# Mutating a minibinder against a carboxymuconolactone decarboxylase-like protein

The target is a carboxymuconolactone decarboxylase-like domain-containing protein from Pseudomonadota.

Target sequence: MTTLPAIRLKPLVWHPHLPPVELAEATDRQLQAMRVTPSAKKVSPYVRTLAHDPDSYVARTELFNAIMYVRDGLPRADRELGALAASTVNGCRYCAVVHARQHANLSQSDHVVSALMLDRPDALSSRDRAIYEFGQALSVTPSRAGPDHIAALKANGLSDIEIIDLIHAIAIFGWANRLMHPLGHSEPAISTREKP

Starting binder, 85 residues: DEEDDNLVLRYLFGFEDDEIFDRFATGARALVRRLVREGVSTSSIRRAFLRFVKRFVEKYDPDFDVEEDKVFLLSYFNRLLARLR

The predicted pose of the binder on its target:
Amino acid sequence: MTTLPAIRLKPLVWHPHLPPVELAEATDRQLQAMRVTPSAKKVSPYVRTLAHDPDSYVARTELFNAIMYVRDGLPRADRELGALAASTVNGCRYCAVVHARQHANLSQSDHVVSALMLDRPDALSSRDRAIYEFGQALSVTPSRAGPDHIAALKANGLSDIEIIDLIHAIAIFGWANRLMHPLGHSEPAISTREKP
Amino acid sequence: DEEDDNLVLRYLFGFEDDEIFDRFATGARALVRRLVREGVSTSSIRRAFLRFVKRFVEKYDPDFDVEEDKVFLLSYFNRLLARLR
């Protein structure tokens, strides 16, 4: 009678509650914000939903790229682990699946994700556990992140700059998770054709 | 262990019931055991395993993308192969 694990790997589909911007009807500002042409075929419903406010989406994209895709500092896999921790605490199952898959692919290993799926955080390395526990502690409200978390990160070799990188990765997914919750819902991808 | 490995893949696949996954696991083990006994190279066994997965999910989870989840599938394969040698 155990509930589903906090992390699931089965892909989810996210469905917006508001009509997403249709590219054929998008304003020039919306197209610019999404960085697409009207003929683009693969713009997610989430991006098209956020594009209703193109100014905030532009600002978000610049910040998101600076936090998640900078080549220097904390490795991308560690940023994804922090994002995964935030997503599990915030209850965004769609985001948790995405970040788990990204972490596995970036690290070329299923070790971390499998340990978390099986509820065996003690199977993680000291470093991965410190990152994950910090991400969870920072993501609860009010934050439970404290000096012991920072000490554990430093003891595992994270520099001050890398810790700042990690904090930003966790924090921006606090924001992103909260956008996704009221703007849509997720469900498992359906393998059978249910629609005419 | 094998039960843990199977549990991870259960959460990866979208199979409707446990019997479908049990058939996958039984078939995968039988395939890999046979090819190990025949002296087939590791790379050839790996390719046969991935083909088996693809054929299986085409029937029971057609939205599953083998390439997207290759890390998990190959991790399972490597542990399965290690147990059968």
């Amino acid at each position: 009678m155990t509930t589903l694990p906090a992390i699931r790997l089965k892909p989810l589909v996210w469905h917006p509650h508001l009509p997403p911007v249709e590219l054929a009807e998008a304003t020039d500002r919306q197209l610019q914000a999404m960085r697409v042409t009207p003929s683009a075929k693969k713009v997610s419903p989430y991006v098209r939903t956020l594009a209703h406010d193109p100014d905030s989406y532009v600002a978000r994209t610049e910040l998101f790229n600076a936090i998640m895709y900078v080549r220097d500092g904390l490795p991308r896999a560690d940023r994804e682990l922090g994002a995964l921790a935030a997503s599990t605490v915030n209850g965004c199952r769609y985001c948790a699946v995405v970040h788990a898959r990204q972490h596995a692919n970036l690290s070329q290993s299923d070790h971390v994700v499998s340990a978390l799926m099986l509820d065996r955080p003690d199977a993680l390395s000291s470093r991965d556990r410190a990152i994950y526990e910090f991400g969870q502690a920072l993501s609860v409200t009010p934050s439970r992140a404290g000096p012991d978390h920072i000490a554990a990160l430093k003891a595992n070799g994270l520099s001050d700059i890398e810790i700042i990188d990690l904090i930003h990765a966790i924090a921006i997914f606090g924001w992103a998770n909260r956008l996704m919750h009221p703007l849509g819902h997720s469900e498992p991808a359906i393998s059978t054709r249910e629609k005419p | 262990d094998e039960e843990d490995d199977n549990l991870v893949l259960r959460y990866l696949f979208g199979f409707e019931d446990d019997e479908i996954f049990d058939r996958f696991a039984t078939g995968a083990r039988a395939l890999v055991r046979r090819l190990v006994r025949e002296g087939v190279s590791t790379s050839s066994i790996r390719r046969a395993f991935l083909r088996f997965v693809k054929r299986f999910v085409e029937k029971y989870d057609p939205d599953f993308d083998v390439e997207e989840d290759k890390v998990f599938l190959l991790s399972y394969f490597n542990r399965l192969l290690a147990r059968l040698r």

The binder meets the target mainly through its first and fourth helices. On helix 1, Asp4, Leu7 and Val8 gather around target Leu118, and Asp4 forms a salt bridge with target Arg120. Binder Tyr11 and Leu12 lie along the target loop containing Leu9 and Lys10. On helix 4, Val71 and Phe72 cover the surface around target Ala104, flanked by salt bridges from binder Asp69 to target Arg101 and from binder Arg79 to target Asp110.

All structures and outcomes here are computed predictions, untested by experiment. Each step makes one mutation in the binder and compares the variant with the best design so far.

## Step 1: Tyr60 to Phe

Tyr60, on helix 3, only grazes target Ser191. Changing it to Phe is predicted to be neutral for binding, and Tyr stays. The new ring makes no lasting contact with the target, which suggests that the missing hydroxyl contributes little.

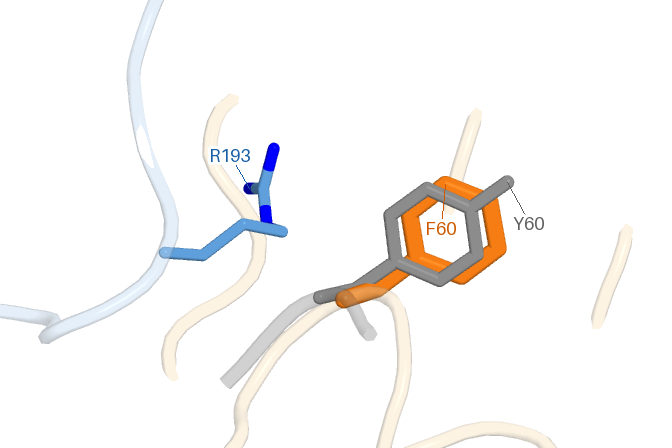
Tyr60 to Phe, with the old side chain in gray, the new one in orange and target Arg193 in blue. Here and below, any dashes link polar atoms that lie close in one sampled model; the text counts only contacts that most of the models share.

## Step 2: Phe13 to Val

Phe13, on helix 1 and in slight contact with target Lys10, becomes Val. The computed outcome is essentially no change in binding, so Phe remains. Val13 has no steady partner on the target, and a new contact between binder Phe72 and target Arg101 brings no evident benefit.

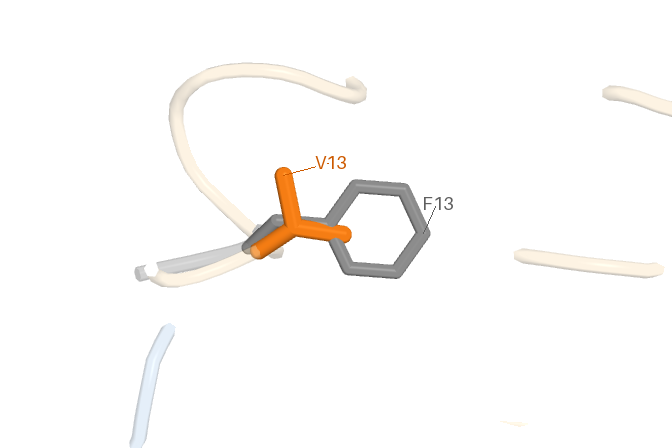
Phe13 to Val, with no target residue near enough to show.

## Step 3: Tyr11 to Asp

Tyr11, on helix 1, rests against target Met117 and shares a main-chain hydrogen bond with target Lys10. The Asp variant outperforms the best design so far in predicted binding and is carried forward.

Asp11 still touches target Met117, but now forms a salt bridge with target Arg8 and a hydrogen bond to the backbone of target Leu9. Hydrogen bonding to target Lys10 passes to the backbone of binder Phe13, while binder Phe72 loses contact with target Val113. A polar group placed to meet the loop's exposed backbone probably suits this site better than a bulky ring.

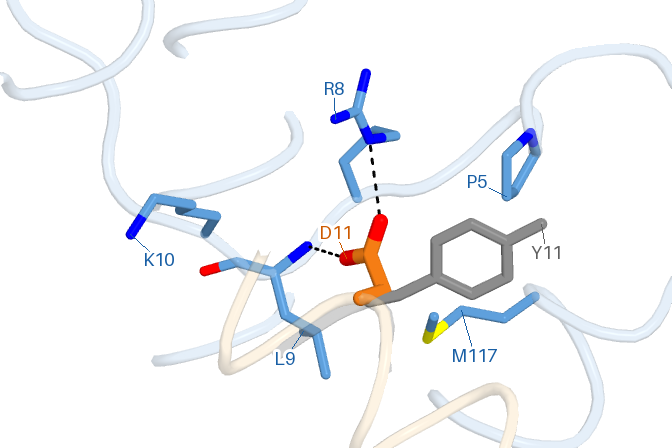
Tyr11 to Asp, with target Pro5, Arg8, Leu9, Lys10 and Met117.

## Step 4: Phe72 to Ser

Phe72, on helix 4, nestles among target Leu9, Arg101, Ala104 and Asp110. Were the binder to take on Ser here, the expected result would be a large loss of binding, so Phe is retained. Ser72 only brushes target Leu9 and Asp110. A small polar side chain apparently cannot replace the nonpolar surface that the ring buries.

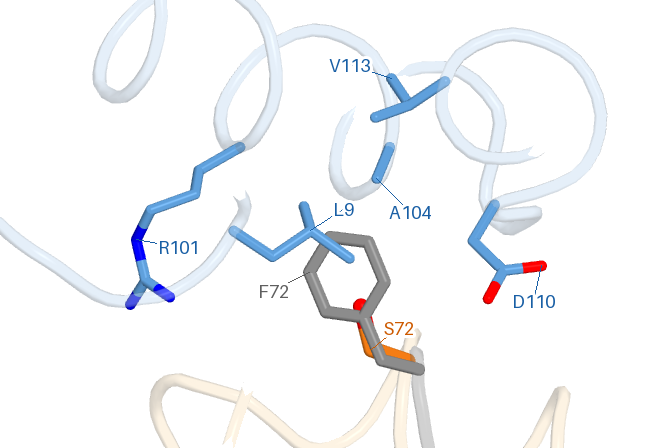
Phe72 to Ser, with target Leu9, Arg101, Ala104, Asp110 and Val113.

## Step 5: Asp61 to Leu

The loop residue Asp61 now makes only glancing contact with target Lys10, Ser191 and Arg193. Engineered into the best design so far, Leu preserves modelled binding without improving it, and is not adopted. Leu61 just reaches target Ser191, and binder Phe13 loses its hydrogen bond to target Lys10. The negative charge at this edge seems dispensable.

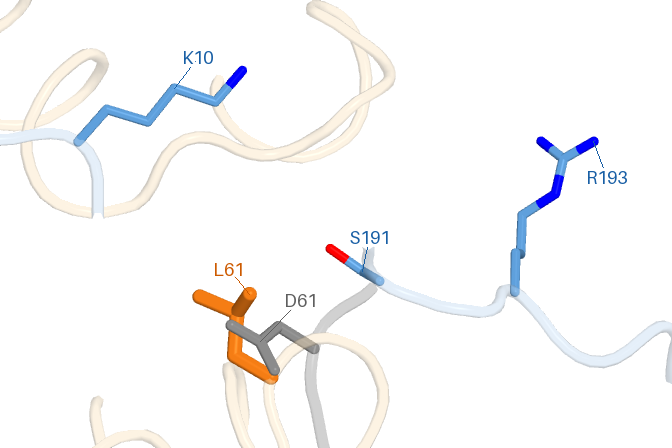
Asp61 to Leu, with target Lys10, Ser191 and Arg193.

## Step 6: Ser75 to Ala

Ser75, on helix 4, sits against target Asp110. The Ala variant is predicted to bind more strongly and becomes the best design so far.

Ala75 keeps that contact while the binder shifts on the target. Binder Asp11 takes over from Phe13 in hydrogen bonding to target Lys10, and binder Asp61 meets target Ile190. Alanine favors helices and has no hydroxyl to strip of water, either of which could help, though the gain may also come from the altered fit.

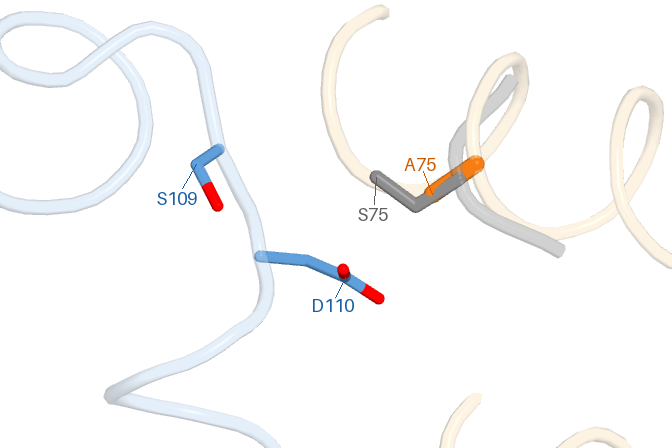
Ser75 to Ala, with target Ser109 and Asp110.

## Step 7: Phe72 to Val

Phe72 now touches target Leu9, Arg101, Ala104, Asp110 and Val113. Replacing it with Val is computed to be unfavorable for binding, and Phe stays.

Val72 reaches only target Leu9. Binder Val71 also loses target Ala104, and binder Asp11 loses its hydrogen bonds to target Lys10. New salt bridges, from binder Asp61 to target Lys10 and binder Glu68 to target Arg101, do not compensate. Together with the Ser result, this suggests that position 72 needs size as well as nonpolar character.

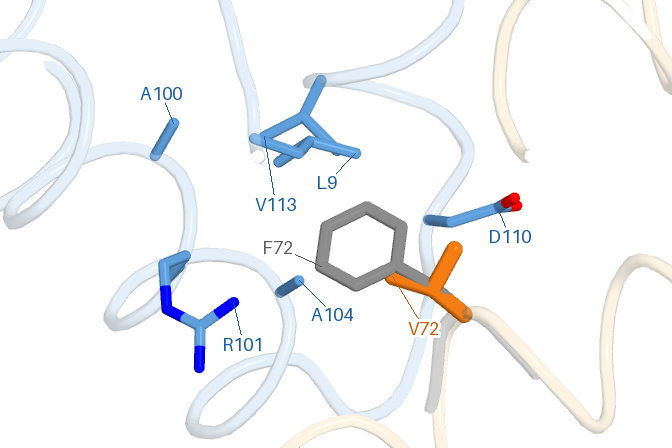
Phe72 to Val, with target Leu9, Ala100, Arg101, Ala104, Asp110 and Val113.

## Step 8: Glu58 to Lys

Glu58, on helix 3 with no steady target contact, is changed to Lys. The predicted outcome is about the same binding, and Glu is kept. Binder Asp11 settles against target Lys10, but Lys58 itself stays off the interface, which probably explains why the charge reversal matters so little.

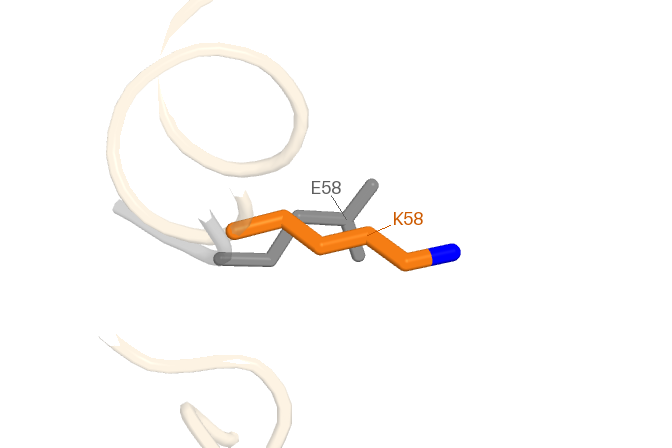
Glu58 to Lys, with no target residue close enough to draw.

## Step 9: Phe13 to Leu

Phe13 now lightly touches target Pro11 and Ile190. The Leu variant's modelled binding falls far below that of the best design so far, and it is discarded.

Leu13 finds no steady partner, and the binder moves. Binder Asp4 leaves target Leu118, and the Asp11 side chain loses its hydrogen bonds to the target loop, although new contacts appear, including a salt bridge from binder Asp18 to target Arg8. Because the smaller Val is tolerated in the starting design, lost bulk is a poor explanation. The residue's own contacts do not account for so large an effect.

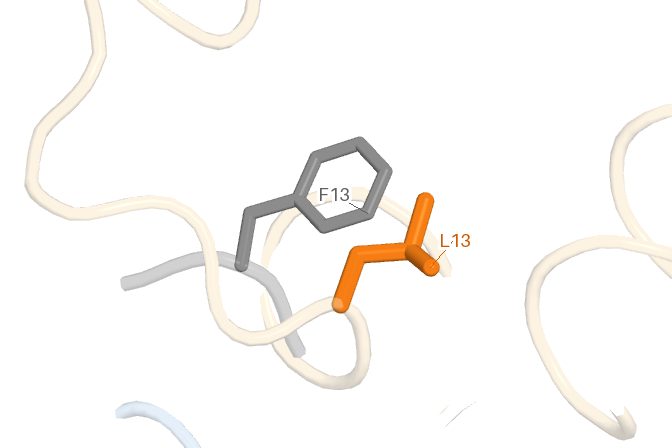
Phe13 to Leu, with the old binder laid onto the new pose and no target residue near enough to show.

## Step 10: Glu16 to Gly

Glu16 lies in a loop and skims target Ile190 and Thr192. Were it to become Gly, the predicted result would be weaker binding, so Glu remains. Gly16 makes no lasting contact. Binder Asp11 loses its hydrogen bonds to target Lys10 as binder Phe13 gains one, and binder Phe72 slips off target Val113. Glycine's flexibility may unsettle the neighboring part of the interface.

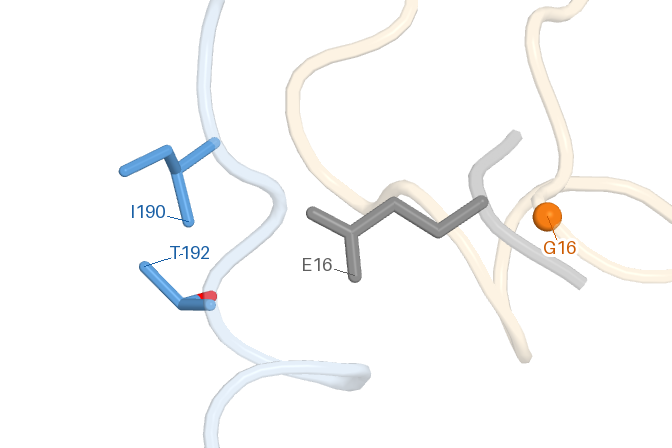
Glu16 to Gly, with target Ile190 and Thr192.

## Step 11: Val71 to Met

Val71, on helix 4, fits against target Ala104, Gln108 and Ser109. Introduced into the best design so far, Met greatly loosens predicted binding and is rejected. The variant cannot be placed reliably on the target, so its contacts are unknown. One possibility is that the longer side chain overfills a space suited to compact valine.

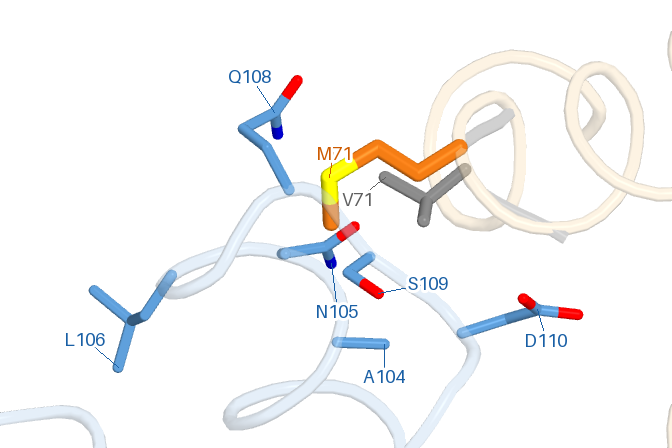
Val71 to Met, laid onto the earlier design's pose, with target Ala104, Asn105, Leu106, Gln108, Ser109 and Asp110.

## Step 12: Asp11 to Thr

Asp11 touches target Arg8, Leu9 and Met117 and hydrogen bonds to the backbone of target Leu9 and Lys10. The Thr variant is expected to bind about as strongly, and Asp stays. In a shifted pose, Thr11 contacts target Pro5, Arg8 and Met117, and its side chain still bonds to the backbone of target Leu9. Hydrogen bonding to this loop may therefore matter more than negative charge.

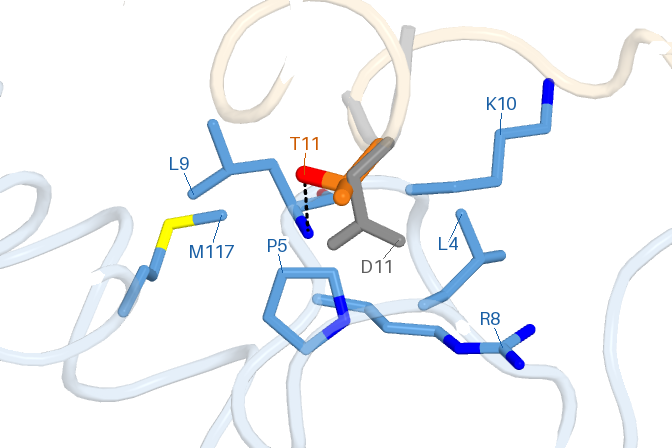
Asp11 to Thr, with target Leu4, Pro5, Arg8, Leu9, Lys10 and Met117.

## Step 13: Leu12 to Val

Leu12, on helix 1, leans on target Leu9. Shortening it to Val is predicted to be favorable for binding, and the mutation is carried forward.

Val12 keeps that contact, and its backbone gains a hydrogen bond to target Arg101. Meanwhile binder Val8 loses target Met117, and binder Phe72 loses target Arg101. The smaller side chain may give the target's arginine room to reach the binder's main chain.

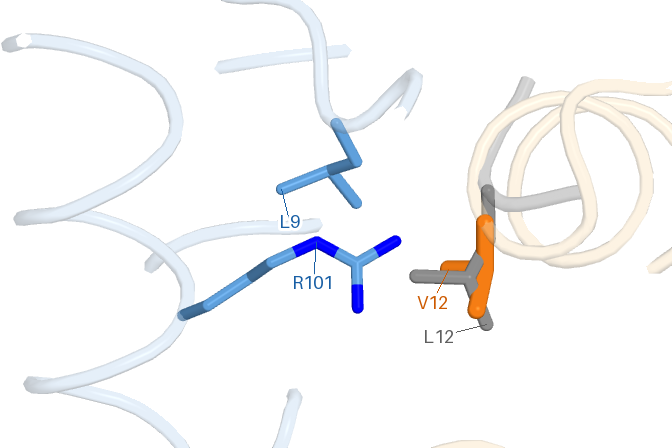
Leu12 to Val, with target Leu9 and Arg101.

## Step 14: Lys54 to Glu

Lys54, on helix 3 and without a steady target partner, becomes Glu. The computed outcome is no appreciable change in binding, so Lys remains. Glu54 is likewise uninvolved, the likely reason, and a new hydrogen bond from the backbone of binder Glu68 to target Asn105 brings no clear gain.

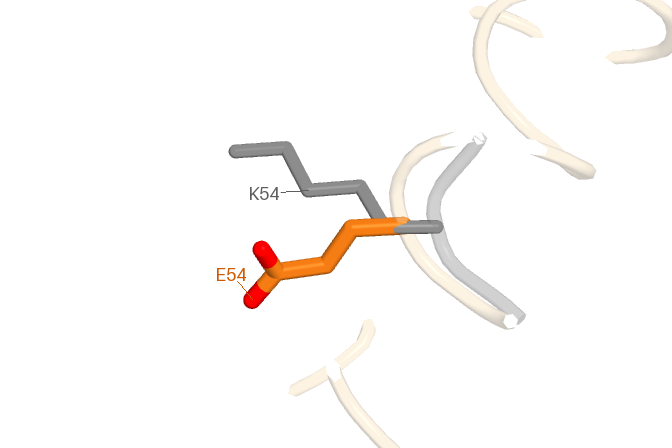
Lys54 to Glu, with no target residue close enough to appear.

## Step 15: Val40 to Tyr

Val40 occupies a loop and has no lasting target contact. The Tyr variant's predicted binding parallels that of the best design so far, which stays unchanged. Tyr40 does not engage the target either, so its added bulk presumably leaves the interface undisturbed.

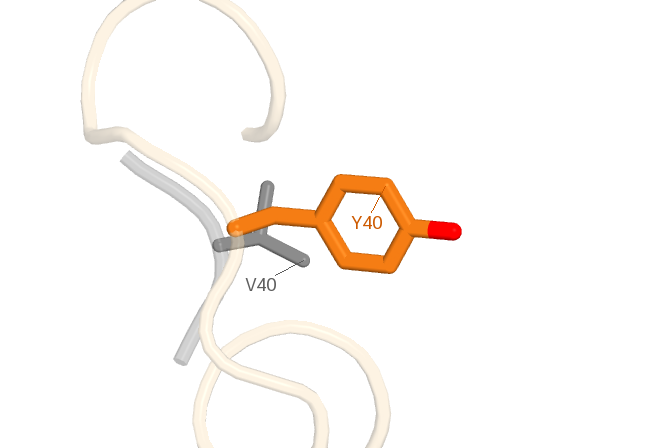
Val40 to Tyr, with no target residue near enough to draw.

## Step 16: Asp63 to Trp

Asp63 is another loop residue with no steady hold on the target. Were the binder to take on Trp, modelled binding would stay about the same, so Asp is kept. Trp63 does lie against target Arg193 and Glu194, while binder Val8 meets target Met117 and binder Glu16 meets target Ile190. Covering flexible, charged side chains near the target's C terminus probably earns little.

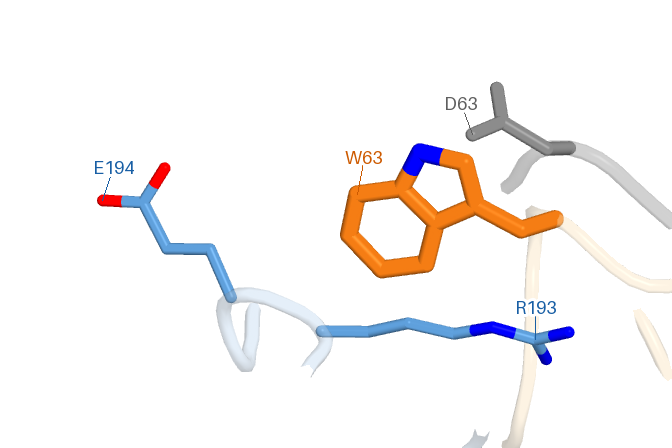
Asp63 to Trp, with target Arg193 and Glu194.

## Step 17: Asp11 to Glu

Asp11 now forms a salt bridge with target Arg8, bonds to the backbone of target Leu9 and Lys10, and touches target Met117. Built into the best design so far, Glu leaves predicted binding about level and is not adopted.

Glu11 reproduces these interactions as the pose shifts. The backbones of binder Arg10, Phe13 and Phe15 gain hydrogen bonds to target Lys10, while binder Val12 leaves target Leu9. The site appears to accommodate the longer side chain by trading contacts.

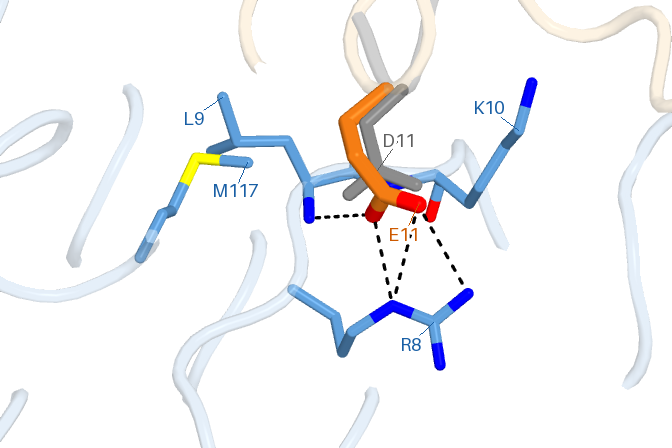
Asp11 to Glu, with target Arg8, Leu9, Lys10 and Met117.

## The final design: Tyr11 to Asp, Leu12 to Val and Ser75 to Ala

The best design overall carries these three mutations. It is predicted to bind far better than the starting binder, with a confidently modelled interface.

Final sequence: DEEDDNLVLRDVFGFEDDEIFDRFATGARALVRRLVREGVSTSSIRRAFLRFVKRFVEKYDPDFDVEEDKVFLLAYFNRLLARLR

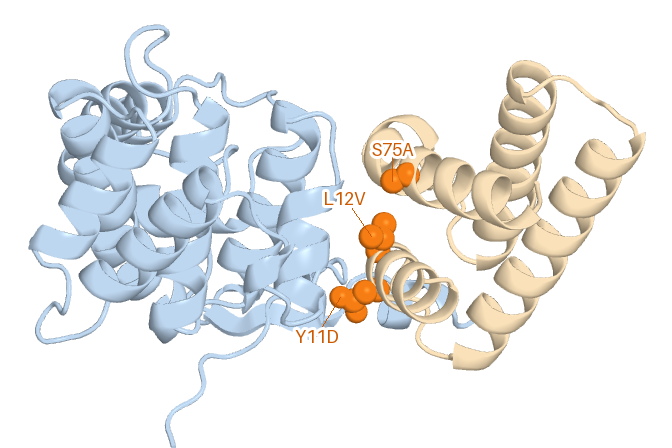
The final complex, with the target in pale blue, the binder in pale orange and the mutated side chains Asp11, Val12 and Ala75 as orange spheres.

## What this target wants from a binder

On helix 4, the predictions favor a large ring at position 72 spanning target Leu9, Ala104, Asp110 and Val113, with compact Val at 71 and small Ala at 75. On helix 1, they favor a polar residue at 11 that can bond to the target loop's backbone, with Asp, Thr and Glu serving about equally, and Val over Leu at 12. The packing of binder Leu7 and Val8 on target Leu118 and the salt bridges from binder Asp4, Asp69 and Arg79 appear in both the starting and final designs, but no step tests them.

The predictions argue against shrinking Phe72, lengthening Val71 to Met, or placing Leu at 13 or Gly at 16, even though the last two positions scarcely meet the target. They show little to gain from the substitutions tried on helix 3 or at loop positions 40, 61 and 63, even where these add contacts.